# Designing a minibinder for a PepSY domain-containing protein

The target is a PepSY domain-containing protein from Chromatiaceae.

Target sequence: MADINAPTEVLSIKAPMGEVLEVANAHFKLQGFEVTGYDIILMTSEDTWIVYYQPFDHPRGQRGSADKKSYTVEVDKITNKVISAYYAR

Starting binder sequence: SEIIVIERPQLMRLVDFIVEREGDEELIEEVREALREGRDAELLGIVARHFGNPRALREALREILRER

Modelled complex:
């Protein structure tokens, strides 16, 4: 049956989040990653925006699925610049 | 590719959910240390790893919000 409940693929975001995503994605791409290979979780914290890039589920017949690690980019709320970026544990 | 946005109170609810249902000693200590040090990015990493994908995470959040 066609899945018309794909509402989880539709996301509304506030304008400051759009700017944060632009900055974080630019940094992520400069590190050599392809954004299309990751899901993104965006969260605000006290002084920063946290942008968490999570690789897609492993493919069927998985081999070496641990090759891709999640990546975190933290963007300063005042300057809108990346202030920290690292592999997540 | 999917984008999900969560707020810190929702993160805390997800952490509680995980600890209650699957909290072994190692996970509980990891969560406690991250909370003590105010490391929201580490807490997010714990939650993201547990659910494995944004769809599962969103479904868990919807369930938690229904519980009042």

All structures and binding outcomes here are computed predictions, with no affinity measurements behind them.

1. What does D40G/R58K do to the starting binder, our first template? Binder Asp40 lies against target Met43 and Ser45 and hydrogen-bonds to the serine, while binder Arg58 makes no lasting contact. The pair is predicted to destabilize the complex greatly, and no reliable bound structure emerges. Glycine may both remove the hydrogen bond and loosen the third helix.

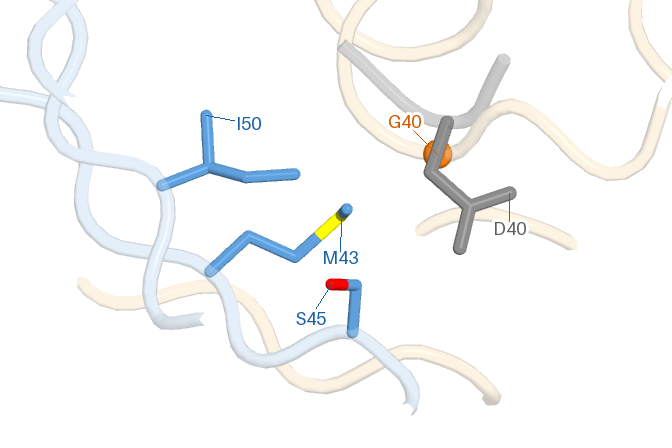
D40G, with the old side chain in gray, the new residue in orange, and target Met43, Ser45 and Ile50 in blue. The close-ups each come from a single predicted structure, whose polar contacts are dashed; the description keeps to bonds found in a majority of the models.

2. How does E7D/L11P fare? Binder Glu7 grazes target Met43 and Thr44, and binder Leu11 rests on that methionine. A far weaker binder is expected, with no dependable placement on the target. Proline lacks a backbone NH and may disrupt the first helix.

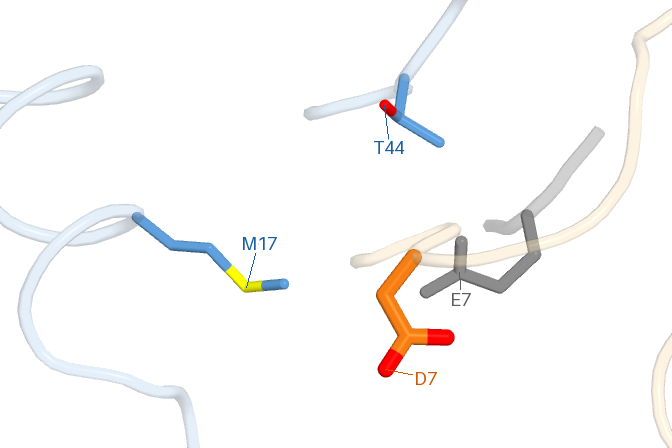
E7D with target Met17 and Thr44.

3. What follows from I4F/R8P? Binder Ile4 pairs its backbone with target Ile40 and Leu42 and leans on target Ile41; binder Arg8 only brushes target Met43 and Thr44. These swaps are predicted to stabilize the complex, and the variant becomes the template. Phe4 keeps the strand pairing, Pro8 settles against target Met43 and Thr44, and binder Leu44 also reaches the methionine. Binder positions 4, 6 and 40 lose some packing, however, so the contacts offer no simple explanation.

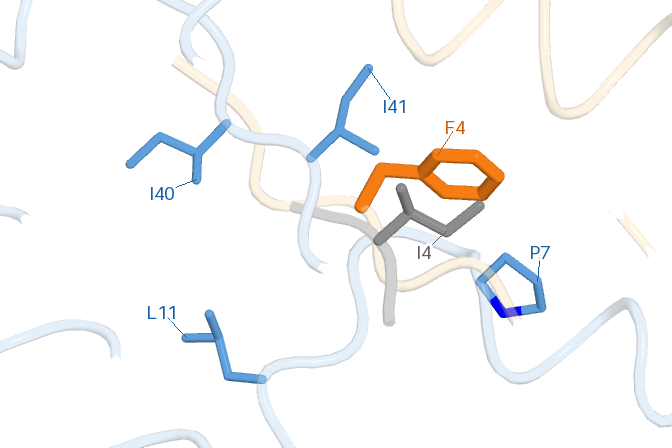
I4F with target Pro7, Leu11, Ile40 and Ile41.

4. Does P8R/R68Q change anything? Binder Pro8 sits against target Met43 and Thr44, while the binder's terminal Arg68 has no regular partner. Predicted binding stays about level, and the template is kept. Arg8 loses the proline's contacts, which suggests that they are dispensable and that Phe4 may matter more in trial 3.

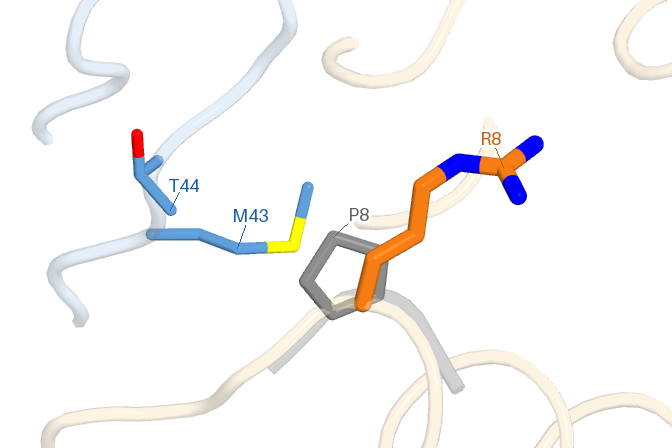
P8R with target Met43 and Thr44.

5. What happens with I6L/L44E? Binder Ile6 pairs with the backbone of target Leu42 and touches target Met43; Leu44, in the binder's third helix, covers target Ile41 and Met43. The variant is expected to be a much weaker binder and finds no convincing pose. A likely cause is the cost of burying glutamate's charge against hydrophobic side chains.

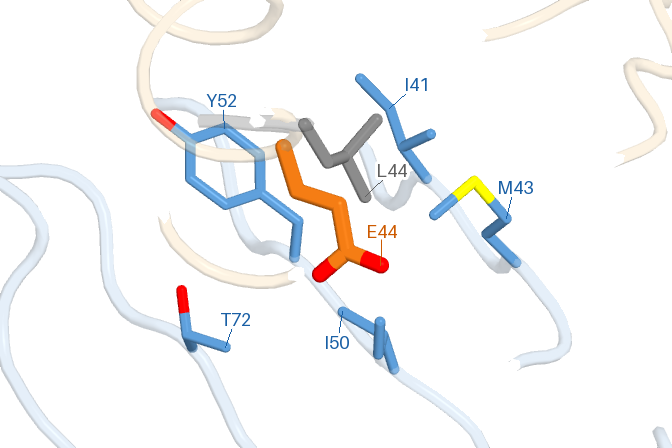
L44E overlaid on the template's pose, with target Ile41, Met43, Ile50 and Tyr52.

6. How does the complex respond to F4R/P54E? Binder Phe4 makes backbone hydrogen bonds to target Ile40 and Leu42, and Pro54, in the binder's fourth helix, meets target Asp39. Severe destabilization is predicted, leaving the binding geometry uncertain. Glutamate could repel the aspartate, and arginine may suit the hydrophobic strand poorly.

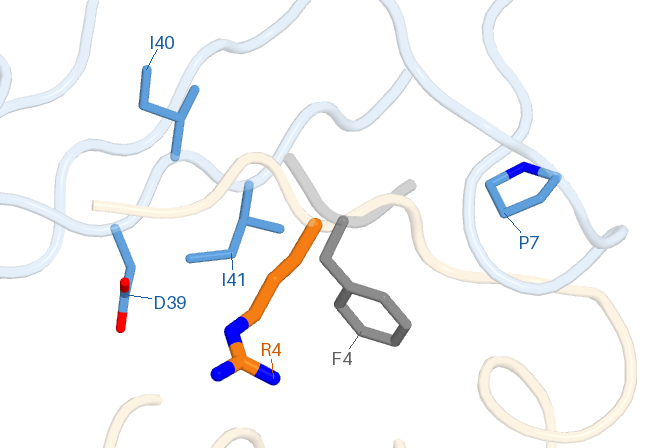
F4R with target Pro7, Asp39, Ile40 and Ile41.

7. What about L44V/A48R, both in the third helix? Binder Leu44 contacts target Ile41 and Met43, and binder Ala48 lies on target Tyr52. This combination is predicted to destabilize the complex sharply and yields no trustworthy pose. Valine has less reach than leucine and favors helices less, while arginine may crowd the tyrosine.

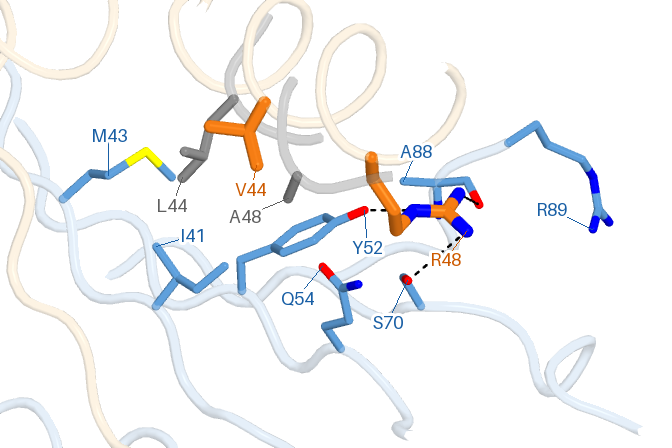
L44V/A48R with target Ile41, Met43, Tyr52 and Gln54.

8. Where does V5A/L44T lead? Binder Val5 nestles against target Met17 and Leu42, and binder Leu44 against target Ile41 and Met43. The expected result is a far weaker binder. Ala5 loses target Met17, and binder Thr44 scarcely reaches its hydrophobic neighbors. The lost packing probably outweighs new polar links from binder Glu26 and Gly52 to target Arg63 and Gln54, respectively.

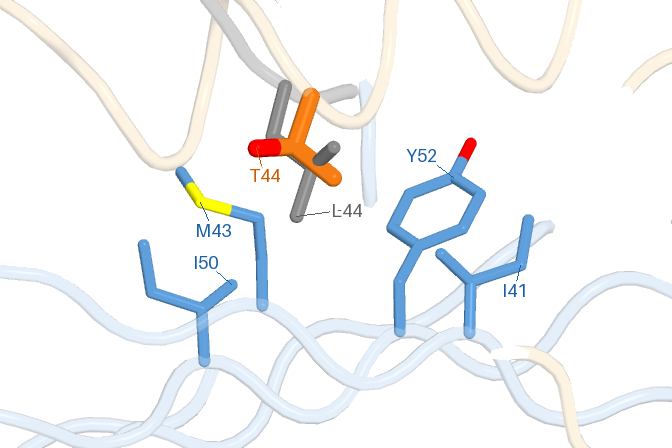
L44T with target Ile41, Met43, Ile50 and Tyr52.

9. What is the effect of G45L/P54K? Binder Gly45 just skims target Tyr52, and binder Pro54 rests on target Asp39. The swaps are predicted to destabilize the complex heavily. With no reliable pose, contacts cannot explain this, though proline's rigidity may help set the start of the fourth helix.

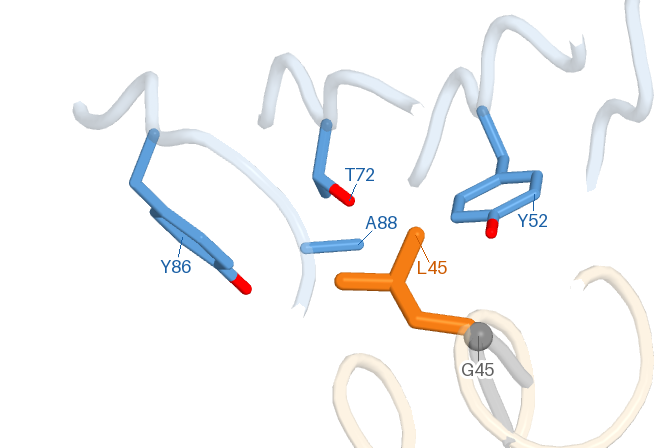
G45L overlaid on the template's pose, with target Tyr52, Thr72, Tyr86 and Ala88.

10. How does E2L/L61E compare with the template? Binder Glu2 bonds through its backbone to target Asp39 and Ile40, with its charge near the similarly negative target Glu9. Binder Leu61 has no persistent target contact. A weaker binder is expected. Leu2 preserves the backbone bonds and removes the like-charge pairing, so the cost may come from Glu61 disturbing the binder's own fold.

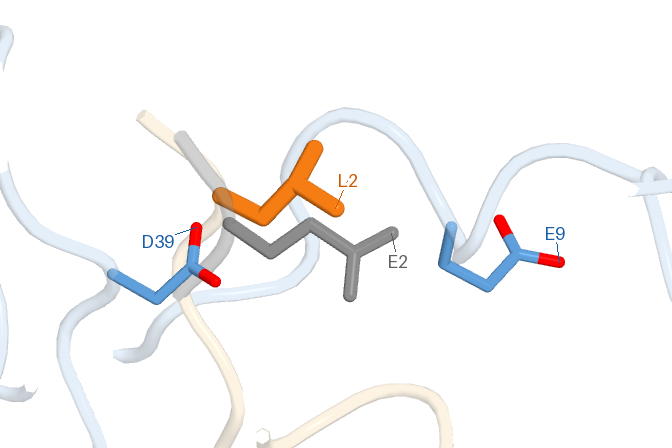
E2L with target Glu9 and Asp39.

11. What do two lysines, E2K/P54K, bring? Binder Glu2 pairs with the target strand near target Glu9, and binder Pro54 touches target Asp39. Together they are predicted to destabilize the complex greatly. Lys54 forms a salt bridge with that aspartate, but the binder shifts, and its Ile3, Val5 and Pro8 each lose some packing. An attractive charge pair apparently cannot repay a poorer overall fit.

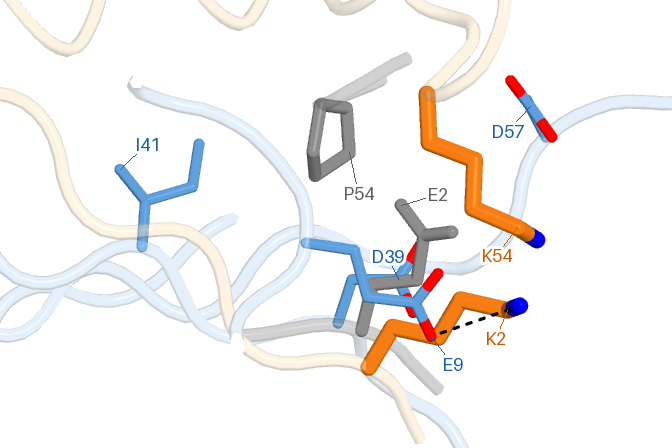
E2K/P54K with target Glu9, Asp39, Ile41 and Asp57.

12. What comes of I3R/F4R? Binder Ile3 tucks against target Leu21 and Ile40, while binder Phe4 pairs with the target backbone. This variant is expected to be a much weaker binder, and its position on the target is unresolved. Adjacent charges probably suit this hydrophobic strand edge badly.

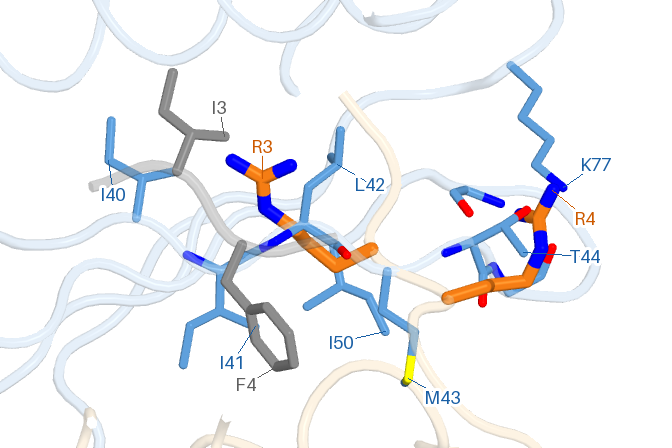
I3R/F4R overlaid on the template's pose, with target residues including Ile40, Ile41 and Leu42.

13. How does P8R/L61V turn out? Binder Pro8 contacts target Met43 and Thr44; binder Leu61 stays off the interface. The pair is predicted to destabilize the complex. Arg8 only grazes the methionine, and binder Leu44 loses its hold on it. Since P8R is tolerated in trial 4, suspicion falls on Val61, perhaps through poorer packing within the binder.

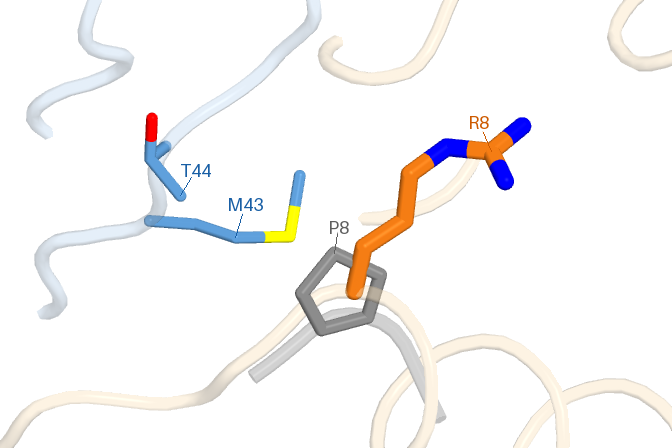
P8R beside target Met43 and Thr44.

14. What does E7D/R49D do? Binder Glu7 brushes target Thr44, and binder Arg49 now makes only glancing contacts, including target Tyr52, Gln54 and Arg89. A stronger binder is expected, and it becomes the template. Asp49 hydrogen-bonds to target Tyr52, Gln54 and Ser70, lies against target Tyr52 and His58, and pairs with the backbone of target Gly61. Binder Asp7 remains peripheral, so this polar network is the likelier explanation, although neither swap is tested alone.

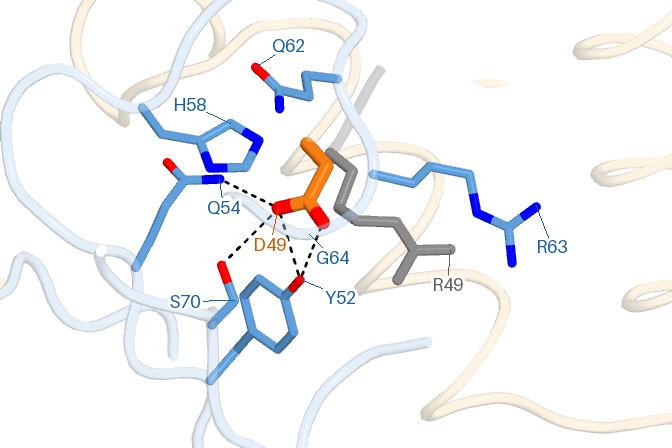
R49D with target residues including Tyr52, Gln54, His58 and Ser70.

15. What results from E2S/I6L? Binder Glu2 and Ile6 both pair with the target strand, and the isoleucine also touches target Met43. The complex is predicted to be about as stable as before, so the template stays. Both positions keep their backbone bonds, which seem to matter more than the methionine contact that Leu6 gives up. This also points to Glu44 as the problem in trial 5.

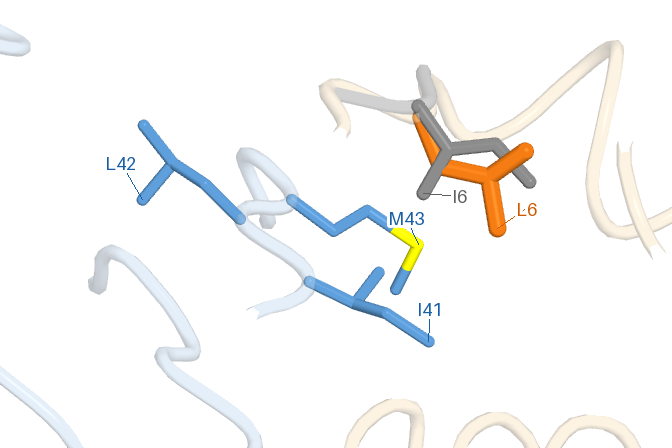
I6L with target Ile41, Leu42 and Met43.

16. How does E2Q/L61A perform? Binder Glu2 makes backbone bonds to target Asp39 and Ile40, while binder Leu61 has no steady partner there. The variant is expected to be a weaker binder. Gln2 retains those bonds, but binder Asp49 loses target Ser70 and binder Leu57 loses target Ile41. Leu61 may support the interface helices from behind.

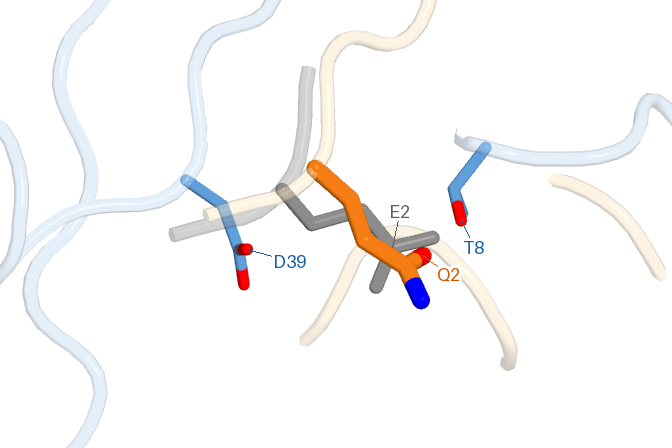
E2Q with target Thr8 and Asp39.

17. What happens with G45M/A48V? Binder Gly45 skims target Tyr52; binder Ala48 rests on that ring and bonds through its backbone to target Gln54. Predicted stability hardly moves, and the template is unchanged. Met45 reaches target Tyr52, Ala88 and Arg89, and Val48 adds target Ile41. Losses may offset these gains: Val48 lacks the bond to target Gln54, and binder Asp49 and Leu57 lose the same contacts as in trial 16.

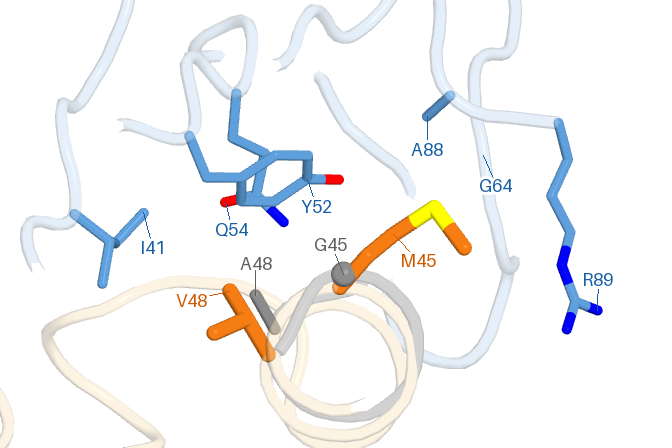
G45M/A48V with target Ile41, Tyr52, Gln54, Ala88 and Arg89.

18. Where does D7N/L44S take the design? Binder Asp7 lightly touches target Met43, and binder Leu44 spans target Ile41, Met43 and Ile50. The swaps are predicted to destabilize the complex severely. Asn7 makes no lasting contact, Ser44 no longer reaches target Ile41, and binder Asp40 loses its bond to target Ser45. Serine is probably too small and polar for this patch.

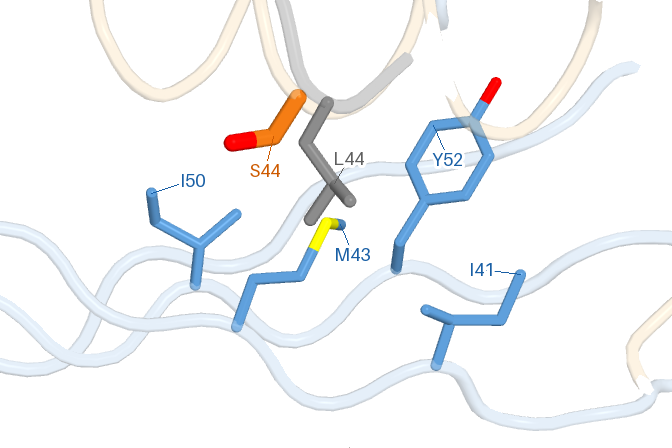
L44S with target Ile41, Met43, Ile50 and Tyr52.

19. What is the effect of I3V/N53S? Binder Ile3 sits against target Leu21 and Ile40, and Asn53, in a binder loop, bonds through its backbone to target Gln54. This pair is predicted to stabilize the complex and is carried forward. Both smaller residues keep the same partners, so the contacts do not explain the gain.

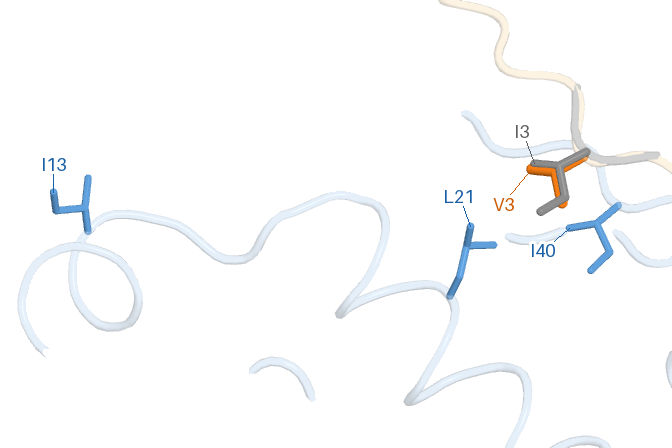
I3V with target Ile13, Leu21 and Ile40.

The best design comes from trial 19. It carries I3V/I4F/E7D/R8P/R49D/N53S and is expected to be a far stronger binder than the starting design.

Final binder sequence: SEVFVIDPPQLMRLVDFIVEREGDEELIEEVREALREGRDAELLGIVADHFGSPRALREALREILRER

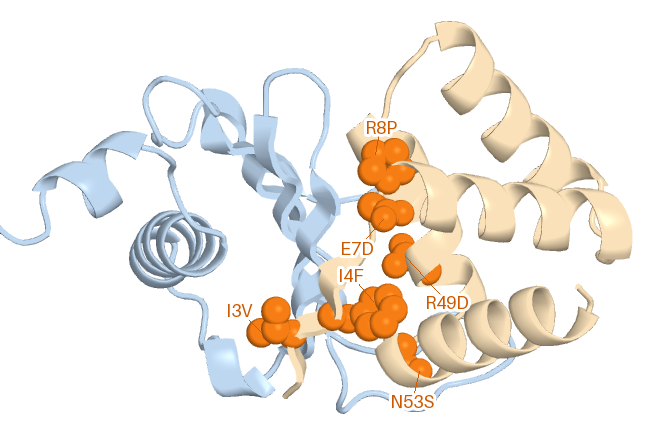
The final complex, with the target in pale blue, the binder in pale orange, and side chains that differ from the start as orange spheres.

The predictions favor a binder strand, positions 2 to 6, whose backbone pairs with target Ile40 and Leu42. Hydrophobic side chains suit most of it: binder Val3 meets target Leu21 and Ile40, binder Val5 meets target Met17 and Leu42, and phenylalanine sits between the two valines.

In the third helix, they favor leucine at binder position 44, covering target Ile41, Met43 and Ile50, and a small nonpolar residue at 48, against target Tyr52. Polar contacts flank this patch, with binder Asp40 bonding to target Ser45 and binder Asp49 to target Tyr52, Gln54 and Ser70. Binder Pro54 and Leu61 appear worth keeping, although the leucine makes no steady contact with the target.

The predictions disfavor shorter or polar residues at binder position 44, arginine at 3 or 4, charge at 54, and new glycine or proline at 40 or 11, respectively. Because all swaps come in pairs, these warnings are firmest where the pattern repeats, at positions 4, 44, 54 and 61.